Designing a nanobody against isopentenyl-diphosphate Delta-isomerase

The target is isopentenyl-diphosphate Delta-isomerase from Dictyostelium discoideum.

Target sequence: MATKSNEENIAEFKGHNEIQIELMKEECIVVDNDDKPIRPGSKKETHLMVNINNGLLHRAFSIFLFNGEGKLLLQQRALEKITFPGYWTNTVCSHPLWIVGSELVEENAQGVKIAAKRKLNHELGVPLDQVNIDDFTFMTKIHYKSESKEDPQWGEHEIDHILIMQKDGITINAEPNEVMDYKYVSQEELDQLFKDEDEGKVKVTPWFRLIALNHLKPWWNNLNNLKPLVEPTNTIHRY

Starting nanobody, numbered sequentially rather than by an antibody scheme: EVQLVESGGGVVQPGGSLRLSCVASRIAVSDYVMAWYRQTPGNQRDWLATIDFFGVIKYADSVKGRFTVSRDNAKNTVYLQMNSLRPEDTALYYCRDINGLYWGQGTLVTVSS

Predicted complex (target, then binder):
Amino acid sequence: MATKSNEENIAEFKGHNEIQIELMKEECIVVDNDDKPIRPGSKKETHLMVNINNGLLHRAFSIFLFNGEGKLLLQQRALEKITFPGYWTNTVCSHPLWIVGSELVEENAQGVKIAAKRKLNHELGVPLDQVNIDDFTFMTKIHYKSESKEDPQWGEHEIDHILIMQKDGITINAEPNEVMDYKYVSQEELDQLFKDEDEGKVKVTPWFRLIALNHLKPWWNNLNNLKPLVEPTNTIHRY
Amino acid sequence: EVQLVESGGGVVQPGGSLRLSCVASRIAVSDYVMAWYRQTPGNQRDWLATIDFFGVIKYADSVKGRFTVSRDNAKNTVYLQMNSLRPEDTALYYCRDINGLYWGQGTLVTVSS
């Protein structure tokens, strides 16, 4: 069958935002299964399912930001996003960049904390002076893979570094190309969000559901004393 | 709106030096991850170097040892010092914050005998 590859390629990018297409050129950190850096790889390369199915894996981070009342900040991913558009998820999910030298520093998860500060500003408009990298607590690493249902050529395959921060007074001015909505939720409201997802009323990212169901509640119940719950940097939970 | 203005380009012989400037308005360059890129006709823009919040600099292998980035916060300017220039360094040079949405006009560097 003639593939009409030019028409399929044009159709695949039809309606996609030029900013999001440009972001696909970002250089992620390709890692082996033990989170050891191998080489740079573009966001496009690392998020194509053809490459993911051949084992391509990159370093990522997830931010769980709590306010002083202990409510978790969620975002709804903008419809312009190429993967998981319109899905509710944790505060920020992103990756350190190969070309930013300080984001490669592994000691005390410093590189992912620096990237997390940058992405809070980029996605949620949080002023850079409101966040110190020491405000983040590294908890553990999660290894997961998931295909995007809206466009199954795209997906995620990550060693995800989990970062928790509790802070009042965060200014949010969300970037509409990245985030279409945000809210603070209690544990009860999060339980309701997952019930709503089960009923098909909302969409929640698979990594957020996975982390919430397997890891989050002990952390949430111990925000004032996370240190005993921090795992060694060589611990990776495989899903 | 944020504007980044590149300058300092020109014509130079092989082995020569130039210093490029990137002057920012409406942002403080020290608050952002700033990067230099270059583009030859018909090709994508190539990353050259990045300077982050803490002043840590990373260089592309093609320019390491010949190019040096610096930042002057008082002038709100990032510099690219280019030494030992080669004909293949001929390009339009750009600066941008790493998450930026916009490219400026760039500054042309021509290395020819």

Every structure and binding outcome here is a computed prediction, not a measurement.

I'd call the nanobody substitution T50L a heavy loser for predicted binding. In the parent (the best design so far, here the starting one), T50 in CDR2 hydrogen-bonds to the backbone of target I99 and rests against target V100. With leucine there, the model cannot place the nanobody reliably. Leucine is larger and has no hydroxyl, so it probably crowds the site while giving up the bond.

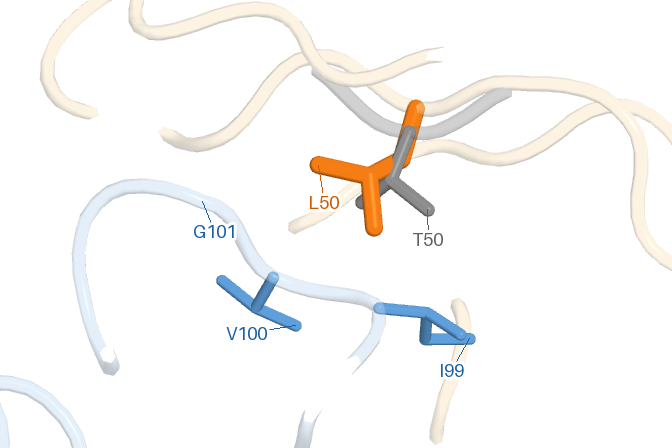
T50L overlaid on the parent's pose near target I99, V100 and G101, with the old side chain gray, the new one orange and target residues blue. Each close-up shows one of several predicted models, with close polar atoms joined by dashes; the discussion ignores those that don't recur across predictions.

Binding-wise, the D52T mutant is predicted to be badly impaired. The parent's D52, also in CDR2, hydrogen-bonds to both the backbone and the side chain of target S102, whereas the mutant finds no dependable pose. Threonine is polar too, but its neutral hydroxyl seems a poor stand-in for a carboxylate that can accept bonds through both oxygens.

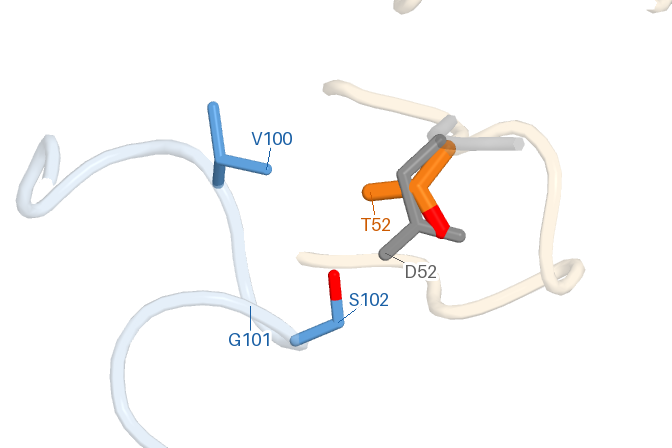
D52T overlaid on the parent's pose beside target V100, G101 and S102.

Summary for D52Q: a large predicted setback. The parent's bonds to target S102 again give way to an uncertain pose. Glutamine can form hydrogen bonds, but it is longer than aspartate and uncharged, which suggests that this spot needs a particular reach, a negative charge or both.

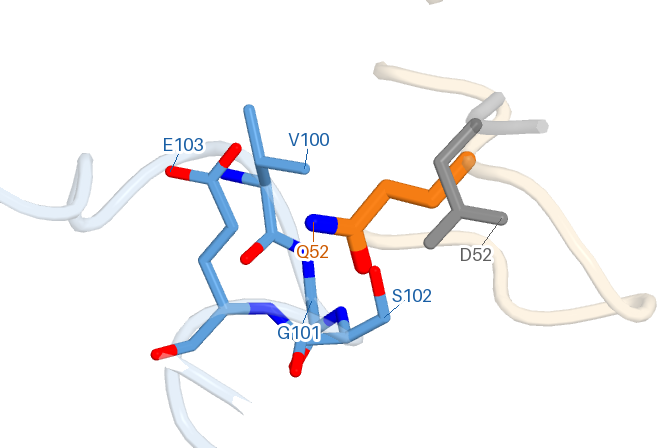
D52Q overlaid on the parent's pose beside target V100, G101, S102 and E103.

I'd call K58T+I98F a loser for modeled binding. In CDR2, K58 lies against target W98, I99 and G101, and the shorter threonine trades that packing for a hydrogen bond to the G101 backbone. In CDR3, I98 contacts target I99, and phenylalanine adds target L97.

The effects spread. Nanobody F53 exchanges target R118 and L128 for K117, nanobody F54 reaches target I133, and nanobody N99 bonds to target N121, but nanobody D52 loses its bond to the target's S102 backbone. The gains apparently fail to cover the losses, though neither substitution can be blamed alone.

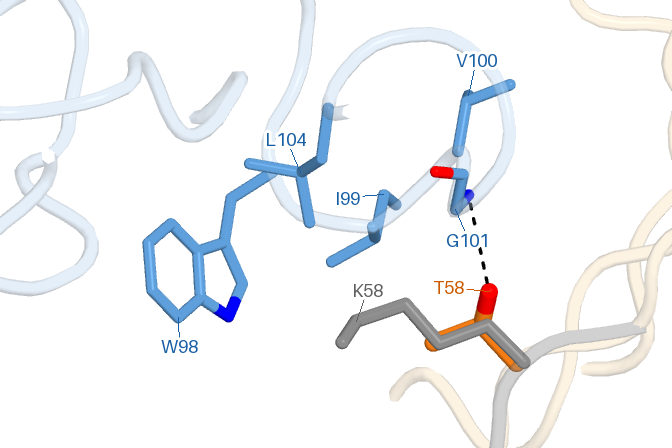
K58T with target W98, I99, V100, G101 and L104.

For binding, the T50F mutant is predicted to be severely impaired. No reliable complex emerges once phenylalanine replaces the threonine that bonds to the backbone of target I99. As with leucine, the likely trouble is extra bulk and a missing hydroxyl right against the target's loop.

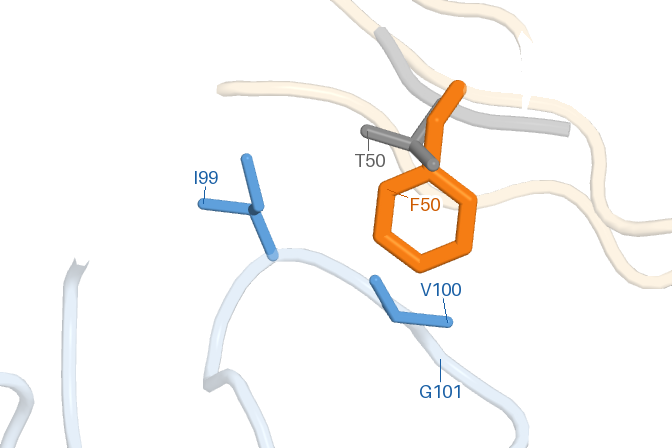
T50F overlaid on the parent's pose near target I99, V100 and G101.

Summary for V33I+D52R+L101E: a major setback in predicted binding. In the parent, V33 in CDR1 touches target V100, D52 bonds to target S102, and L101 in CDR3 sits against target I19. The mutant has no trustworthy pose to compare. Replacing aspartate with long, positive arginine is a natural suspect given the single substitutions there, but the other changes may contribute. The starting design remains the parent.

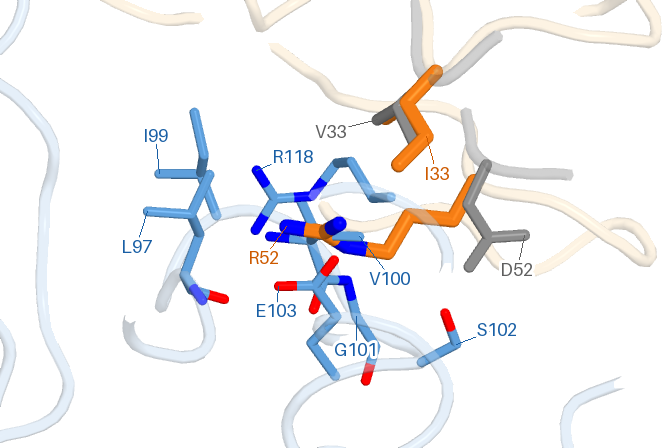
D52R and V33I overlaid on the parent's pose, with target residues including V100, S102 and R118.

I'd call D31E a winner for predicted binding, and it becomes the parent. This CDR1 residue only grazes target L128, whether as aspartate or as glutamate, which carries the same charge on a longer arm. Elsewhere, nanobody F53 picks up contact with target K117. A subtle repositioning may help, but the contacts at position 31 don't explain the gain.

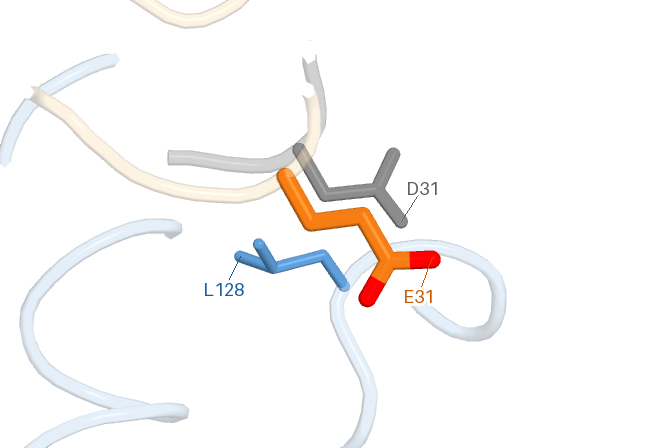
D31E beside target L128.

Binding-wise, Y32R+D52L+Y102M is computed to be greatly impaired. The parent's Y32 in CDR1 brushes target N121 and L128, its Y102 in CDR3 brushes target I19, and its D52 bonds to target S102. The mutant cannot be positioned with confidence. Leucine's side chain cannot hydrogen-bond, so losing D52 is again a plausible cause, although it is not isolated here.

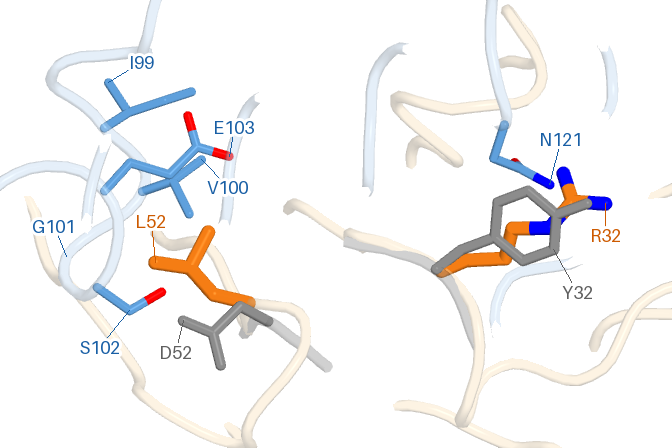
D52L and Y32R overlaid on the parent's pose, with target residues including V100, S102 and N121.

Summary for G55D+G100L: a predicted improvement, and both substitutions are carried forward. Neither position 55 in CDR2 nor position 100 in CDR3 holds a consistent target contact before or after. Instead, nanobody D52 gains packing against target V100, and nanobody K58 against target L104. Glycine is unusually flexible, so replacing it may steady the binding loops, but which substitution matters is unresolved.

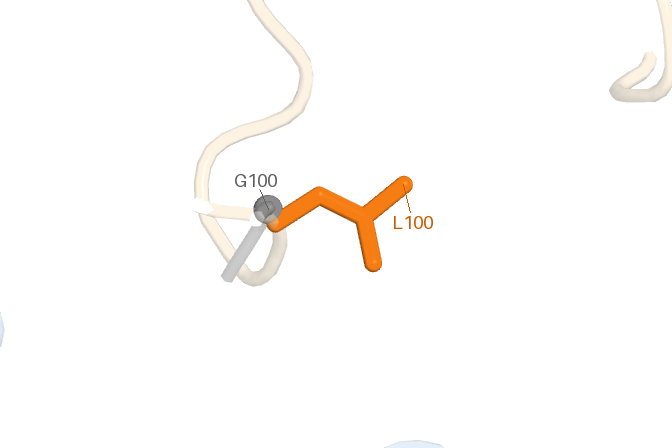
G100L, with no target residue near enough to draw.

I'd call E31D+F53Y+K58R a loser for expected binding. Nanobody position 31 still just skims target L128. In CDR2, F53 sits against target I114, K117, R118 and L128, while tyrosine only brushes I114, K117 and R118. Arginine at 58 keeps lysine's contacts with target I99, G101 and L104 and swaps packing against W98 for a bond to its backbone. Nanobody I98 also loosens from target I99. Reversing the helpful D31E may contribute, as may the thinner packing, but the effects can't be separated.

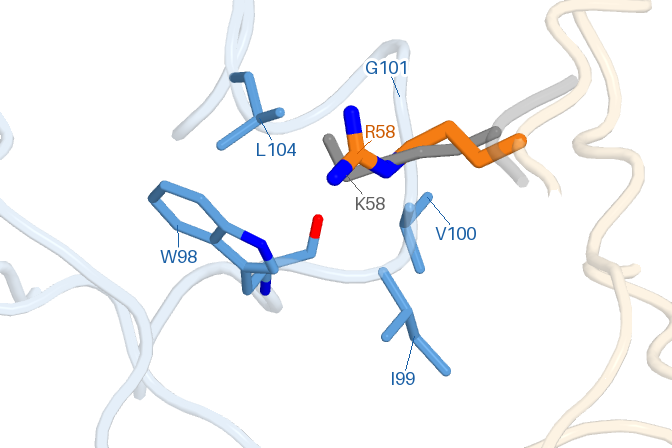
K58R with target W98, I99, V100, G101 and L104.

In binding terms, T50L+K58I+Y102I is predicted to be sharply impaired. The parent's T50 bonds to the target's I99 backbone and nestles against I99 and V100. Its K58 spans target W98, I99, G101 and L104, while its Y102 has no lasting contact. The mutant yields no convincing pose. T50L did the same on its own, so it may well be enough to explain this result.

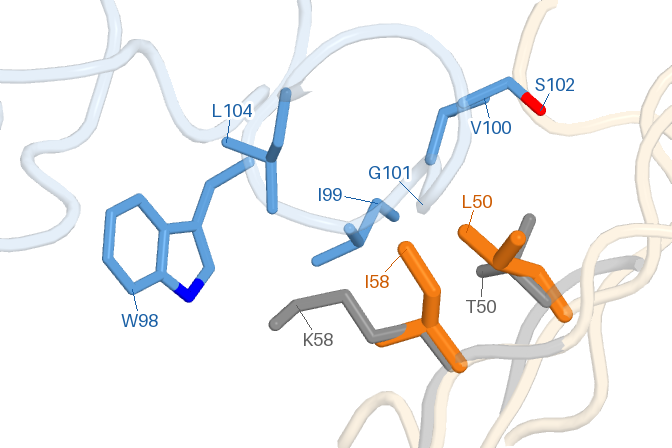
K58I and T50L overlaid on the parent's pose, with target residues including W98, I99, V100 and G101.

Summary for F53Y+K58M+L101H: an improvement in modeled binding, making this the new parent. Tyrosine at 53 again gives up phenylalanine's packing, only grazing target I114 and K117. Methionine, flexible like lysine but uncharged, keeps target I99 and G101 while letting go of W98 and L104. Histidine at 101 meets target L23 and H122, where leucine met I19 and E22.

Elsewhere, nanobody I98 eases off target I99, and nanobody N99 loses its bond to target R118 and its packing against H122. So many losses make the gain hard to explain from contacts. Methionine may suit the nonpolar target I99, and histidine's ring may fit its new neighbors well, but neither is tested alone.

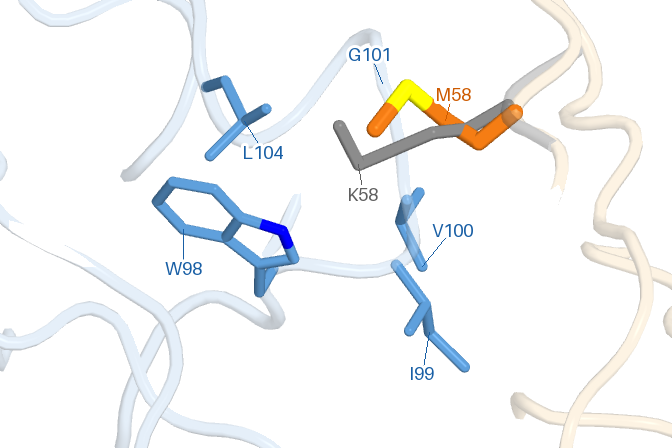
K58M with target W98, I99, V100, G101 and L104.

I'd call F54S neutral for predicted binding, and the parent keeps its phenylalanine. That CDR2 ring leans on target I114, whereas the small, polar serine only brushes target S102. The ring's contact apparently adds little, a reminder that touching the target does not make a residue essential.

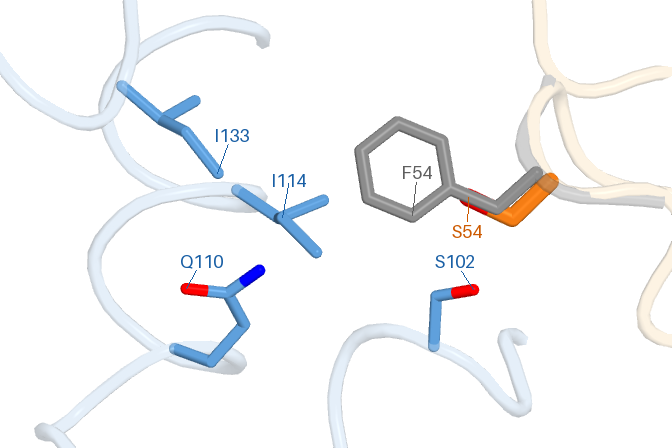
F54S with target S102, Q110, I114 and I133.

Binding-wise, V33L+Y53M+I98D is predicted to be heavily impaired. Leucine at 33 keeps valine's contact with target V100, and methionine at 53 settles against target K117, which tyrosine only grazed. Nanobody I98 lightly touches target L97, I99, V100 and R118, while aspartate retains only faint contact with I99 and R118. Nanobody T50 also loses its packing against target I99. Placing a charge beside that largely nonpolar patch could be costly, though the other substitutions may share the blame.

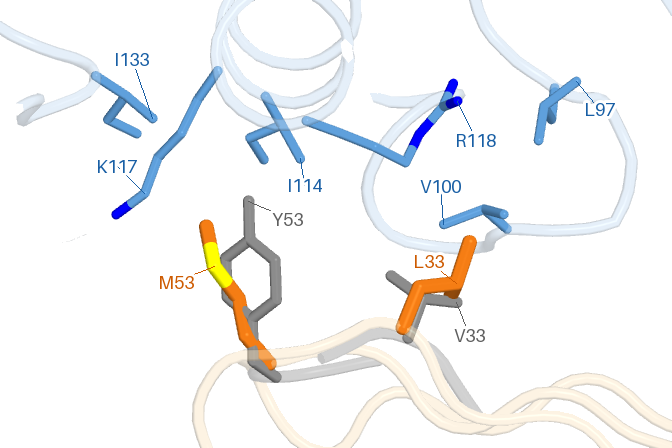
V33L and Y53M with target residues including V100, I114, K117 and R118.

The best design overall carries D31E+F53Y+G55D+K58M+G100L+L101H. It is predicted to bind far better than the starting nanobody, and its interface is modeled with confidence.

Final sequence: EVQLVESGGGVVQPGGSLRLSCVASRIAVSEYVMAWYRQTPGNQRDWLATIDYFDVIMYADSVKGRFTVSRDNAKNTVYLQMNSLRPEDTALYYCRDINLHYWGQGTLVTVSS

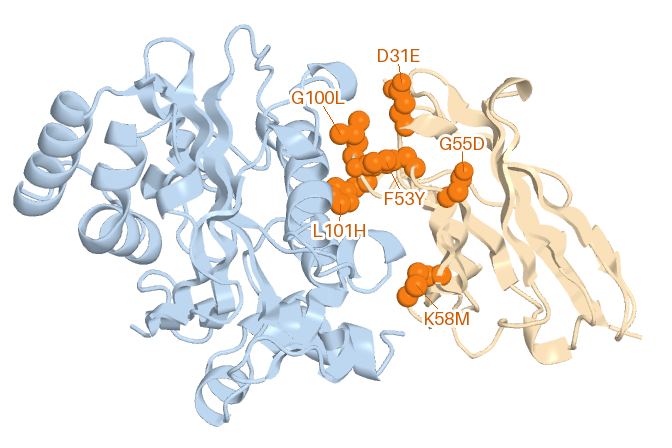
The final complex, with the target pale blue, the nanobody pale orange and side chains that differ from the start as orange spheres.

The predictions favor a binder that grips the target's I99 to S102 stretch with short, polar CDR2 side chains: threonine at 50 for the I99 backbone and aspartate at 52 for S102. Around them, the nanobody's largely nonpolar V33, W47, V56 and M58 cover target I99, V100 and G101. CDR3 supplies another patch in the final model, with N99 against target R118, L100 now against target N121 and H122, and H101 against target L23 and H122.

They also favor glutamate at nanobody position 31, along with G55D+G100L and F53Y+K58M+L101H as sets, while position 54 tolerates either a large ring or a small serine. They argue against bulky nonpolar residues at 50, against replacing D52 even with the polar threonine or glutamine and, more tentatively, against a negative charge at 98.